Scientist: The target is a fibronectin type-III domain-containing protein from Actinomycetota, possibly a single domain of it: MLVPPTKPTVALTKSRATISWQFPVGATTPSAFVIERKSGNAWVTVGEVAADKRTFATTVRALGGSAGKSVTVRVVATLGDQRAESPSTTARVPRR

The starting nanobody, numbered sequentially along its chain, is: QVQLVESGGGLVQAGGSLRLSCTASGRTSSLASVAWFRQAPGKERDRVSAILWNIDNTWYHDSVKGRFTISRDNAKNTVYLQMNSLKPEDTAVYYCAATTRSGATSASQYDYWGQGTQVTVSS

Folding the sequences together gives this model.
């Protein structure tokens, strides 16, 4: 059974974002991690990375963010048709 | 709604290279990602590589990492798979597939498929 990644940490500057997560040693290995941002009531993919990765670098703009606003992200482990979704994290973009 | 046409398959000696092309037409503005799958005889279709349609982000299966490169030419609505250092185990029918779904990673989640192109790597 595929387990979810941990709740991600989100490090933001005015323009850049780094999303980090963990995954238990010895758990079923996913084929990929998918990084998603919340857009309204939906989740939109902003990246897909290999199963050995624990970070994803992107921009505030790619996360739908702007100065003083919040962005919400999650990390999803995938294997075949299985998806295991982390808890979401909301972080506020620094003001300019 | 979306049509995909592959090209570039063929016969090549081990250690050689091939470049596959996949041209998308129709309602391509709604695409989320394009992927290459391959199917060897008696095996399931496996995802080899994927690229997001509107964001520069790529994924590779471990078996091809460092040897294959996926890329996109937005002006031509074309996705490429450059295959270097080919091995006999790379022999398969290669399919281009596309989806409008966010986060698709398995064959069942891809809605549009090309007819496939044969790649044969001789020892």
């Amino acid at each position: 059974m595929l387990v979810p990644p941990t709740k991600p940490t989100v490090a933001l500057t005015k323009s850049r974002a780094t999303i980090s997560w963990q995954f238990p040693v010895g758990a079923t290995t996913p084929s990929a991690f998918v990084i998603e941002r919340k857009s309204g009531n939906a989740w939109v993919t902003v990246g897909e990375v290999a199963a050995d990765k624990r970070t994803f670098a992107t921009t505030v703009r790619a996360l739908g963010g702007s100065a003083g606003k919040s962005v919400t992200v999650r990390v999803v482990a995938t294997l075949g048709d299985q998806r295991a979704e982390s808890p979401s994290t909301t972080a506020r973009v620094p003001r300019r | 709604q979306v049509q995909l046409v592959e090209s570039g398959g063929g016969l090549v000696q081990a250690g050689g290279s091939l470049r596959l092309s996949c041209t998308a037409s129709g309602r391509t503005s709604s695409l989320a990602s394009v992927a290459w799958f391959r199917q060897a005889p008696g095996k399931e279709r496996d995802r080899v590589s994927a690229i997001l349609w509107n964001i520069d982000n790529t994924w590779y299966h471990d078996s091809v990492k460092g040897r294959f490169t996926i890329s996109r030419d937005n002006a031509k609505n074309t996705v490429y798979l450059q295959m270097n250092s080919l091995k006999p185990e790379d022999t398969a029918v290669y399919y281009c597939a596309a989806t409008t779904r966010s986060g698709a990673t398995s064959a069942s989640q891809y809605d549009y498929w090309g007819q496939g192109t044969q790649v044969t790597v001789s020892s």

Colleague: The structures and binding effects are plausible, but all are computed rather than measured.

Scientist: What does I55S/S102Q do to the nanobody?

Colleague: Predicted affinity decreases. At the start, I55 in CDR2 only grazes target T45 and V46, while S102 in CDR3 hydrogen-bonds to both the side chain and backbone of target T45. The variant has no reliable pose, and either edit could be responsible.

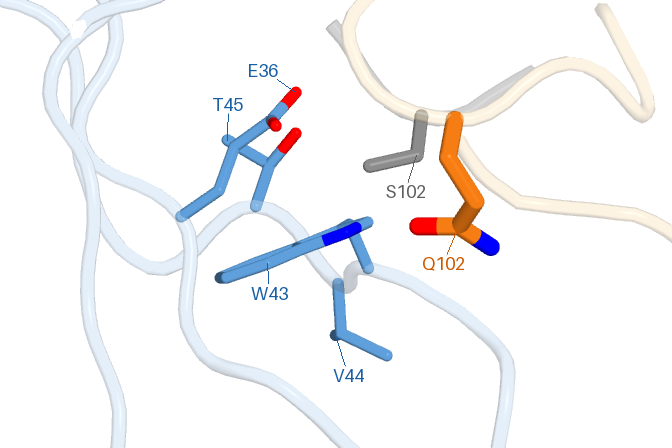
S102Q is shown near target E36, W43, V44 and T45, with the old side chain gray, the new one orange and target residues blue. Dashes in these pictures mark polar contacts in a single prediction; the description keeps to bonds found in a majority of the models.

Scientist: How about S102Y alone?

Colleague: It underperforms the starting design in silico. Tyrosine keeps a hydroxyl but carries it at the far end of a rigid ring, probably too far out to replace serine's bonds to target T45. That is an inference, since the new contacts are uncertain.

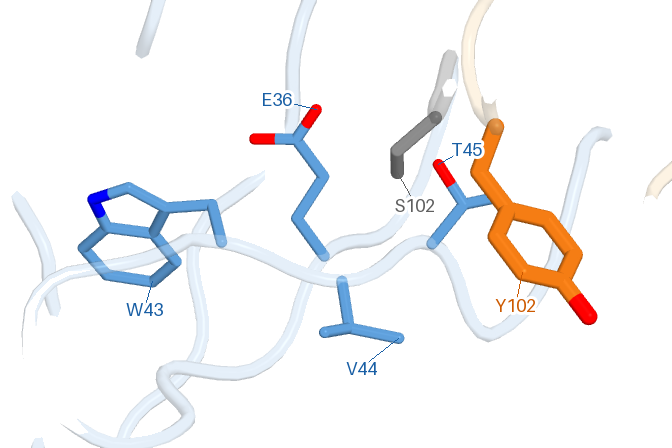
S102Y appears beside target E36, W43, V44 and T45.

Scientist: And N57L/S102H/Q109D?

Colleague: Predicted affinity decreases, and no clear binding mode emerges. Binder N57 lies against target G47 and E48 and bonds to the E48 backbone, which a leucine side chain cannot do. Histidine enlarges position 102, and aspartate puts a negative charge where binder Q109 brushes acidic target D81. Any of these could hurt.

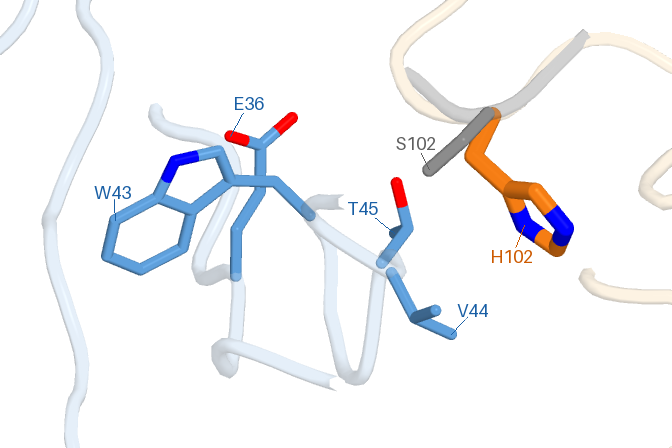
S102H is laid onto the earlier design's pose, near target E36, W43, V44 and T45.

Scientist: What happens with S102F?

Colleague: This variant also underperforms in silico and cannot be placed with confidence. Phenylalanine has no hydroxyl to offer target T45. Together with the tyrosine result, this suggests that an aromatic ring fits poorly here.

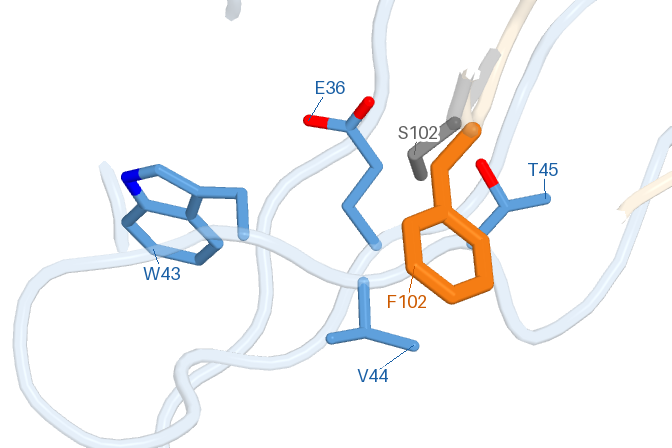
S102F is overlaid on the earlier pose, with target E36, W43, V44 and T45.

Scientist: How does L52I/S108D fare?

Colleague: Predicted affinity decreases, so the starting design remains the reference. Binder L52 rests on target T45, and binder S108 hydrogen-bonds to target D81. Isoleucine branches closer to the backbone and may pack differently, while aspartate may repel D81. There is no trustworthy pose to support either idea.

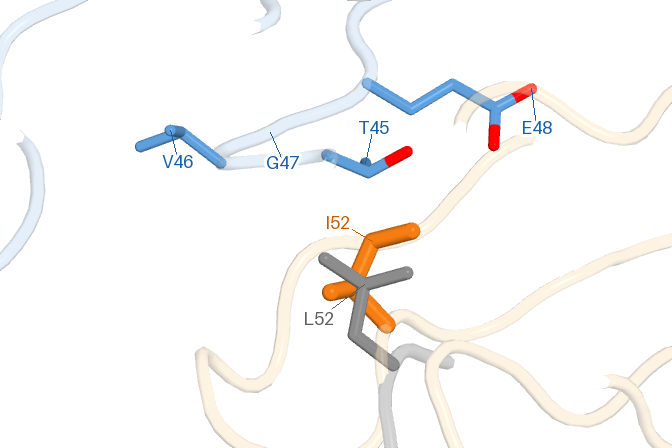
L52I is shown with target T45, V46, G47 and E48.

Scientist: What about T58S/G103S/S106G?

Colleague: It outperforms the start in silico and becomes the reference. Binder position 103 trades a backbone bond to target T45 for hydrogen bonds to target E36 and R83. Position 106 gives up packing on target G80 and a bond to target D81, forming a backbone-to-backbone bond with G80 instead. Position 58 still only skims target E48.

Elsewhere, binder T105 and Q109 gain bonds to the backbones of target G80 and D81, respectively, and binder W59 gains packing on target S31, though binder S102 loses its bond to the T45 backbone. Glycine may let CDR3 settle closer to the target loop, but this round isolates no single edit.

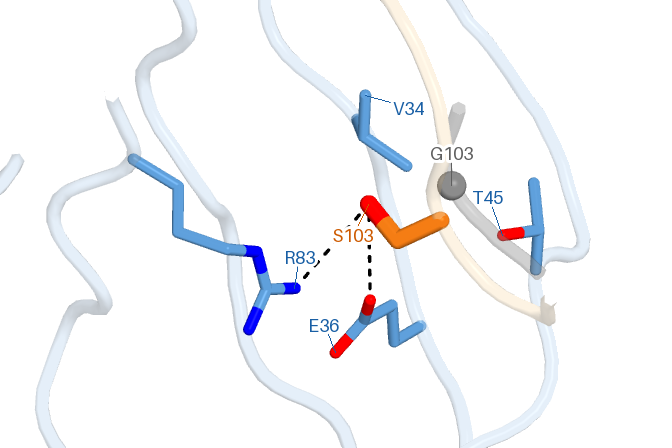
G103S is shown among target V34, E36, T45 and R83.

Scientist: From there, what does I55F/N57K do?

Colleague: Predicted affinity decreases sharply, leaving no dependable pose. In the reference, binder I55 packs against target V46, while binder N57 contacts target G47 and bonds to the E48 backbone. Both replacements are larger and may keep CDR2 from lying along this strand.

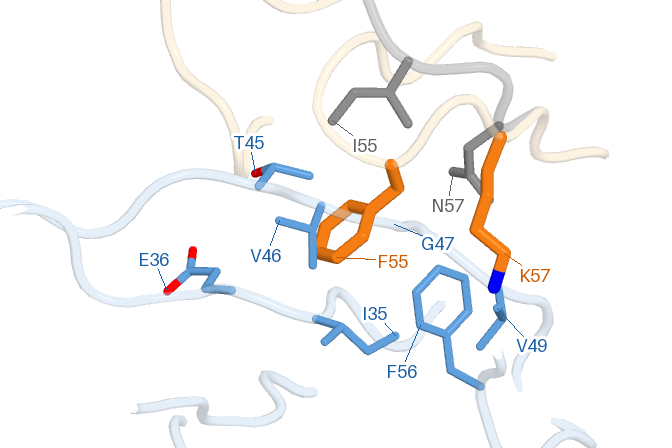
I55F/N57K is laid onto the earlier pose, near target residues including T45, V46, G47 and V49.

Scientist: And A50G/S103Y?

Colleague: It underperforms by a wide margin in silico. Binder A50 hardly reaches target E48, whereas S103 bonds to target E36 and R83. Tyrosine may crowd that site, and glycine may loosen the base of CDR2, but the variant's placement is unresolved.

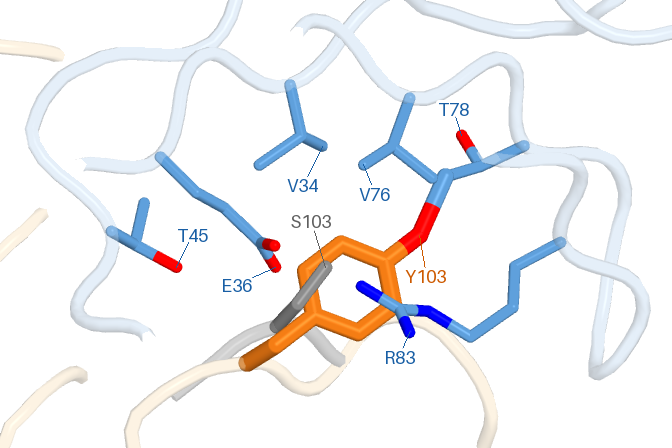
S103Y appears with target V34, E36, T45, V76, T78 and R83.

Scientist: What comes of I55W/S102N/Q109N?

Colleague: A large decrease in predicted affinity, with no credible pose. Tryptophan adds bulk where isoleucine meets target V46. Binder S102, which in this reference bonds to the backbone of target W43, grows larger, and shortening binder Q109 may pull it away from target D81. Their effects cannot be separated.

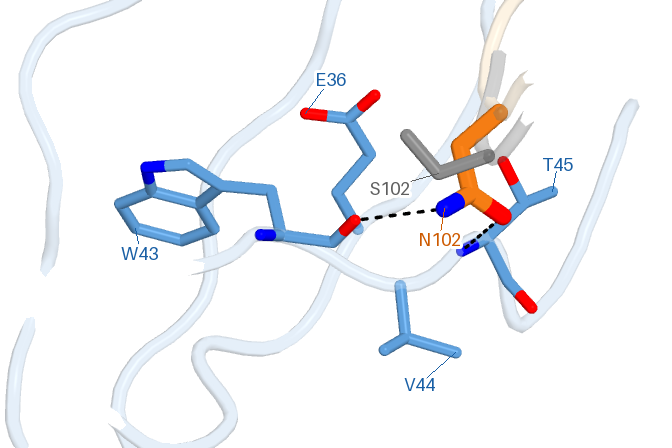
S102N is drawn beside target E36, W43, V44 and T45.

Scientist: How does S58L/S102D compare?

Colleague: It strongly underperforms in silico, and its contacts are uncertain. Aspartate could lose serine's bond to the target W43 backbone while bringing negative charge near target E36. Binder S58 makes only glancing contact with target E48, but leucine there may contribute too.

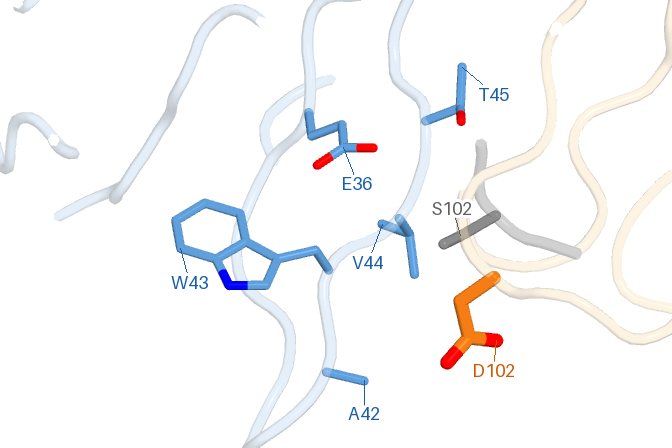
S102D is shown near target E36, A42, W43, V44 and T45.

Scientist: What about A50R/G106Q?

Colleague: Predicted affinity decreases steeply. The backbone bond between binder G106 and target G80 may depend on a close approach that glutamine hinders. Arginine might seem a partner for nearby target E48, but it is far bulkier than alanine, and no reliable pose shows such a pairing.

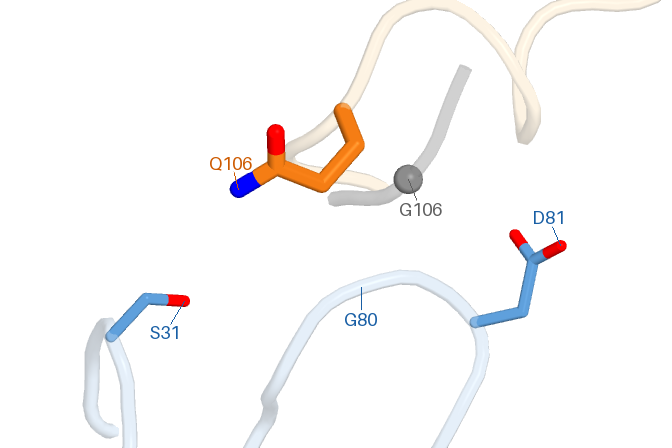
G106Q is drawn with target S31, G80 and D81.

Scientist: And S102T/S103G?

Colleague: Predicted affinity increases, and both edits enter the reference. Binder position 102 switches from the target W43 backbone to both the backbone and side chain of target T45. Restored G103 gives up serine's bonds to target E36 and R83, but bonds through its own backbone to T45 and R83. Together, the edits appear to anchor CDR3 on T45 again.

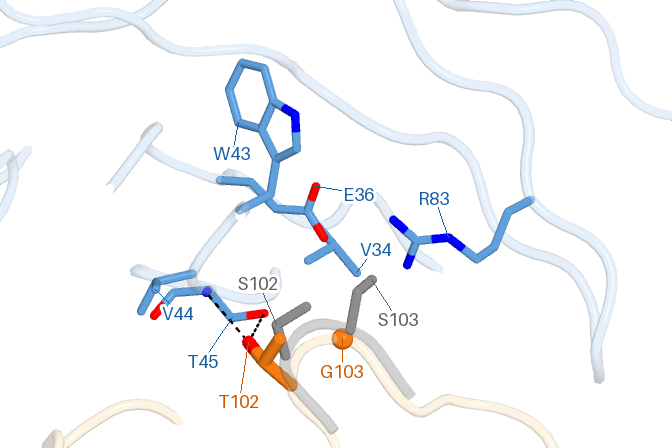
S102T/S103G is shown among target V34, E36, W43, V44, T45 and R83.

Scientist: What does A50P/T105F give?

Colleague: It underperforms heavily in silico, without a convincing pose. Binder T105 sits against target T78 and bonds to the backbone of target G80. Phenylalanine removes its hydroxyl and adds bulk, while proline at 50 could distort the nanobody's own strand.

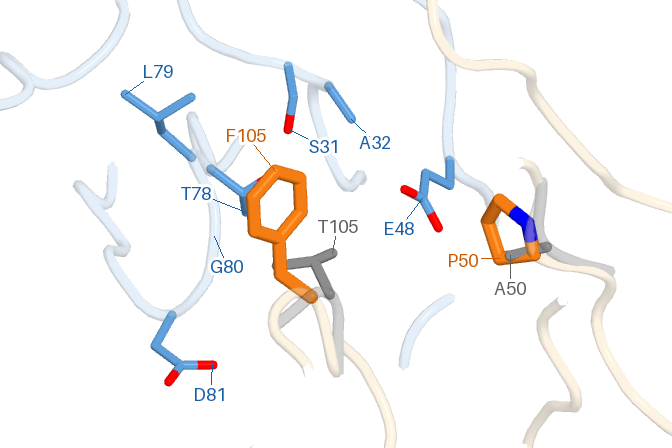
A50P/T105F is overlaid on the earlier pose, near target residues including S31, E48, T78 and G80.

Scientist: And T105S by itself?

Colleague: Predicted affinity is essentially unchanged, so the reference keeps threonine. Serine preserves the contacts with target T78 and G80 and adds a bond to target S31. Binder T102 gains bonds to target E36 and R83, while binder G103 loses its bond to R83. Extra hydrogen bonds in a model need not mean a better design.

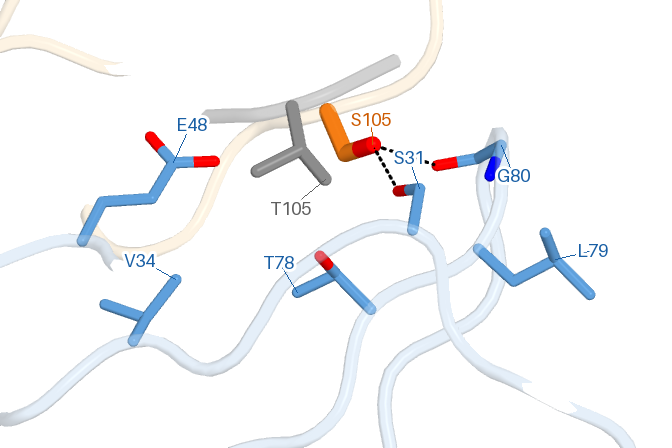
T105S appears with target S31, V34, E48, T78, L79 and G80.

Scientist: How does W59N/S108K do?

Colleague: It underperforms the reference in silico. Binder W59 covers target S31, A32 and E48 and bonds to the S31 backbone, whereas asparagine packs and bonds only with E48. Binder K108 touches target D81 and bonds to it through the lysine backbone, with no salt bridge. New bonds from binder T102 to target E36 and binder T105 to target T78 do not compensate. Losing the broad ring is a plausible cause, though not an isolated one.

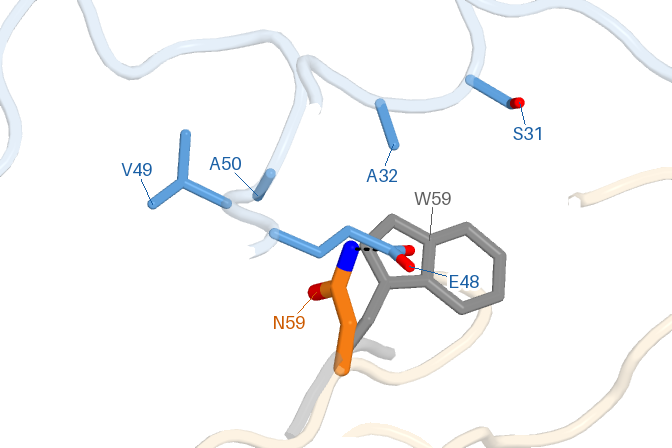
W59N is shown against target S31, A32, E48, V49 and A50.

Scientist: What about T102S/T105S?

Colleague: Predicted affinity increases, making this the reference. Binder S102 keeps both bonds to target T45, packs against V44, and bonds to E36 and, through its own backbone, R83. Binder S105 retains the contacts with target T78 and G80. Since T105S alone is neutral, the gain points to T102S, at least alongside S105. Dropping threonine's methyl may allow a closer fit.

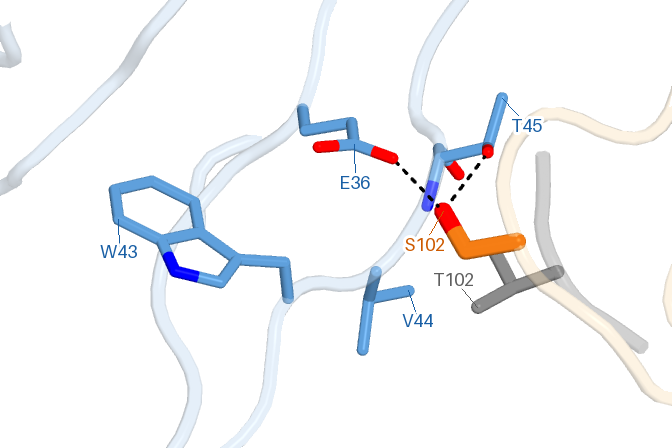
T102S is drawn beside target E36, W43, V44 and T45.

Scientist: What is the effect of G103L/S105H?

Colleague: Predicted affinity decreases greatly, and the pose becomes uncertain. Binder G103 bonds through its backbone to target T45 and R83, and S105 lies against target T78. Larger side chains at these closely held positions could push CDR3 off the surface.

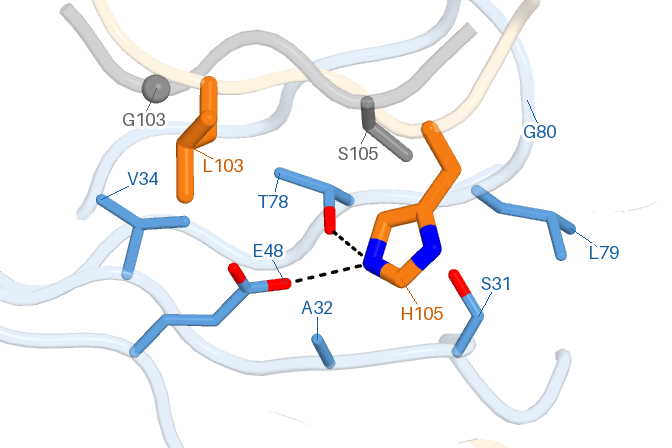
G103L/S105H appears near target residues including S31, V34, T78 and G80.

Scientist: And G103A?

Colleague: It far outperforms the reference in silico and takes its place. The new methyl packs against target V34 and V76, while the backbone bond to target T45 survives. The bond to target R83 goes, as does packing of binder Q109 on target D81. This single edit earns the credit, probably by filling a small hydrophobic space that glycine leaves empty. Alanine may also stiffen the loop.

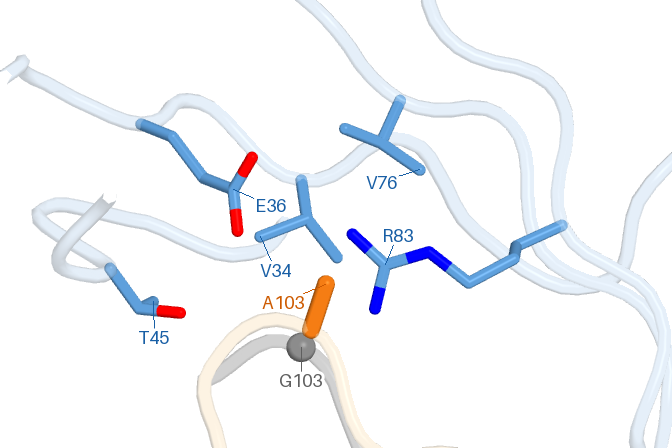
G103A is shown among target V34, E36, T45, V76 and R83.

Scientist: How about W59T/G106H?

Colleague: It underperforms severely in silico, so neither edit is kept. Threonine is unlikely to span target S31, A32 and E48 as tryptophan does, and histidine may disrupt the backbone bond to target G80. With no reliable pose, both explanations remain inferences.

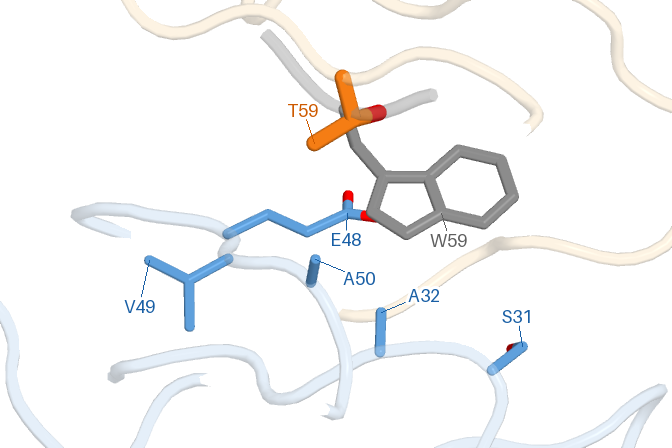
W59T is drawn with target S31, A32, E48, V49 and A50.

Scientist: Which design comes out best overall?

Colleague: The one carrying T58S/G103A/T105S/S106G relative to the start. Its predicted affinity is far higher, and its interface is modelled with confidence: QVQLVESGGGLVQAGGSLRLSCTASGRTSSLASVAWFRQAPGKERDRVSAILWNIDNSWYHDSVKGRFTISRDNAKNTVYLQMNSLKPEDTAVYYCAATTRSAASGASQYDYWGQGTQVTVSS

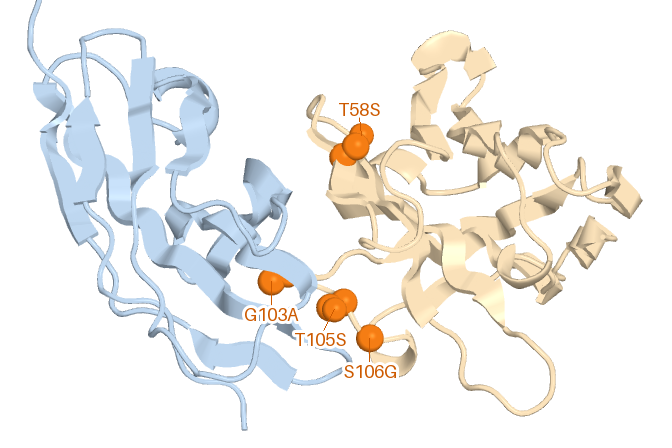
The final complex shows the target in pale blue and the binder in pale orange, with side chains that differ from the start as orange spheres.

Scientist: So what does this target want from a binder?

Colleague: The predictions favor small CDR3 side chains that fit closely against the target's strands and its G80–D81 loop. Serine at binder 102 bonds to target E36 and T45, and alanine at 103 meets target V34 and V76, the clearest single gain. Serine or threonine suits 105, against target T78, while glycine at 106 pairs with the target G80 backbone. Neutral, polar S108 and Q109 hold target D81.

Outside CDR3, the favored designs keep hydrophobic L52 and I55 on target T45 and V46, N57 bonded to the target E48 backbone, and the broad W59 ring over target S31, A32 and E48. Binder framework R47, never edited, forms a salt bridge with target E48.

The predictions argue most directly against aromatic rings at binder 102. Less certainly, because those edits come in combinations, they disfavor bulk at 55, 103, 105 and 106, replacing A50 or N57, shrinking W59, and placing acidic side chains near target E36 or D81.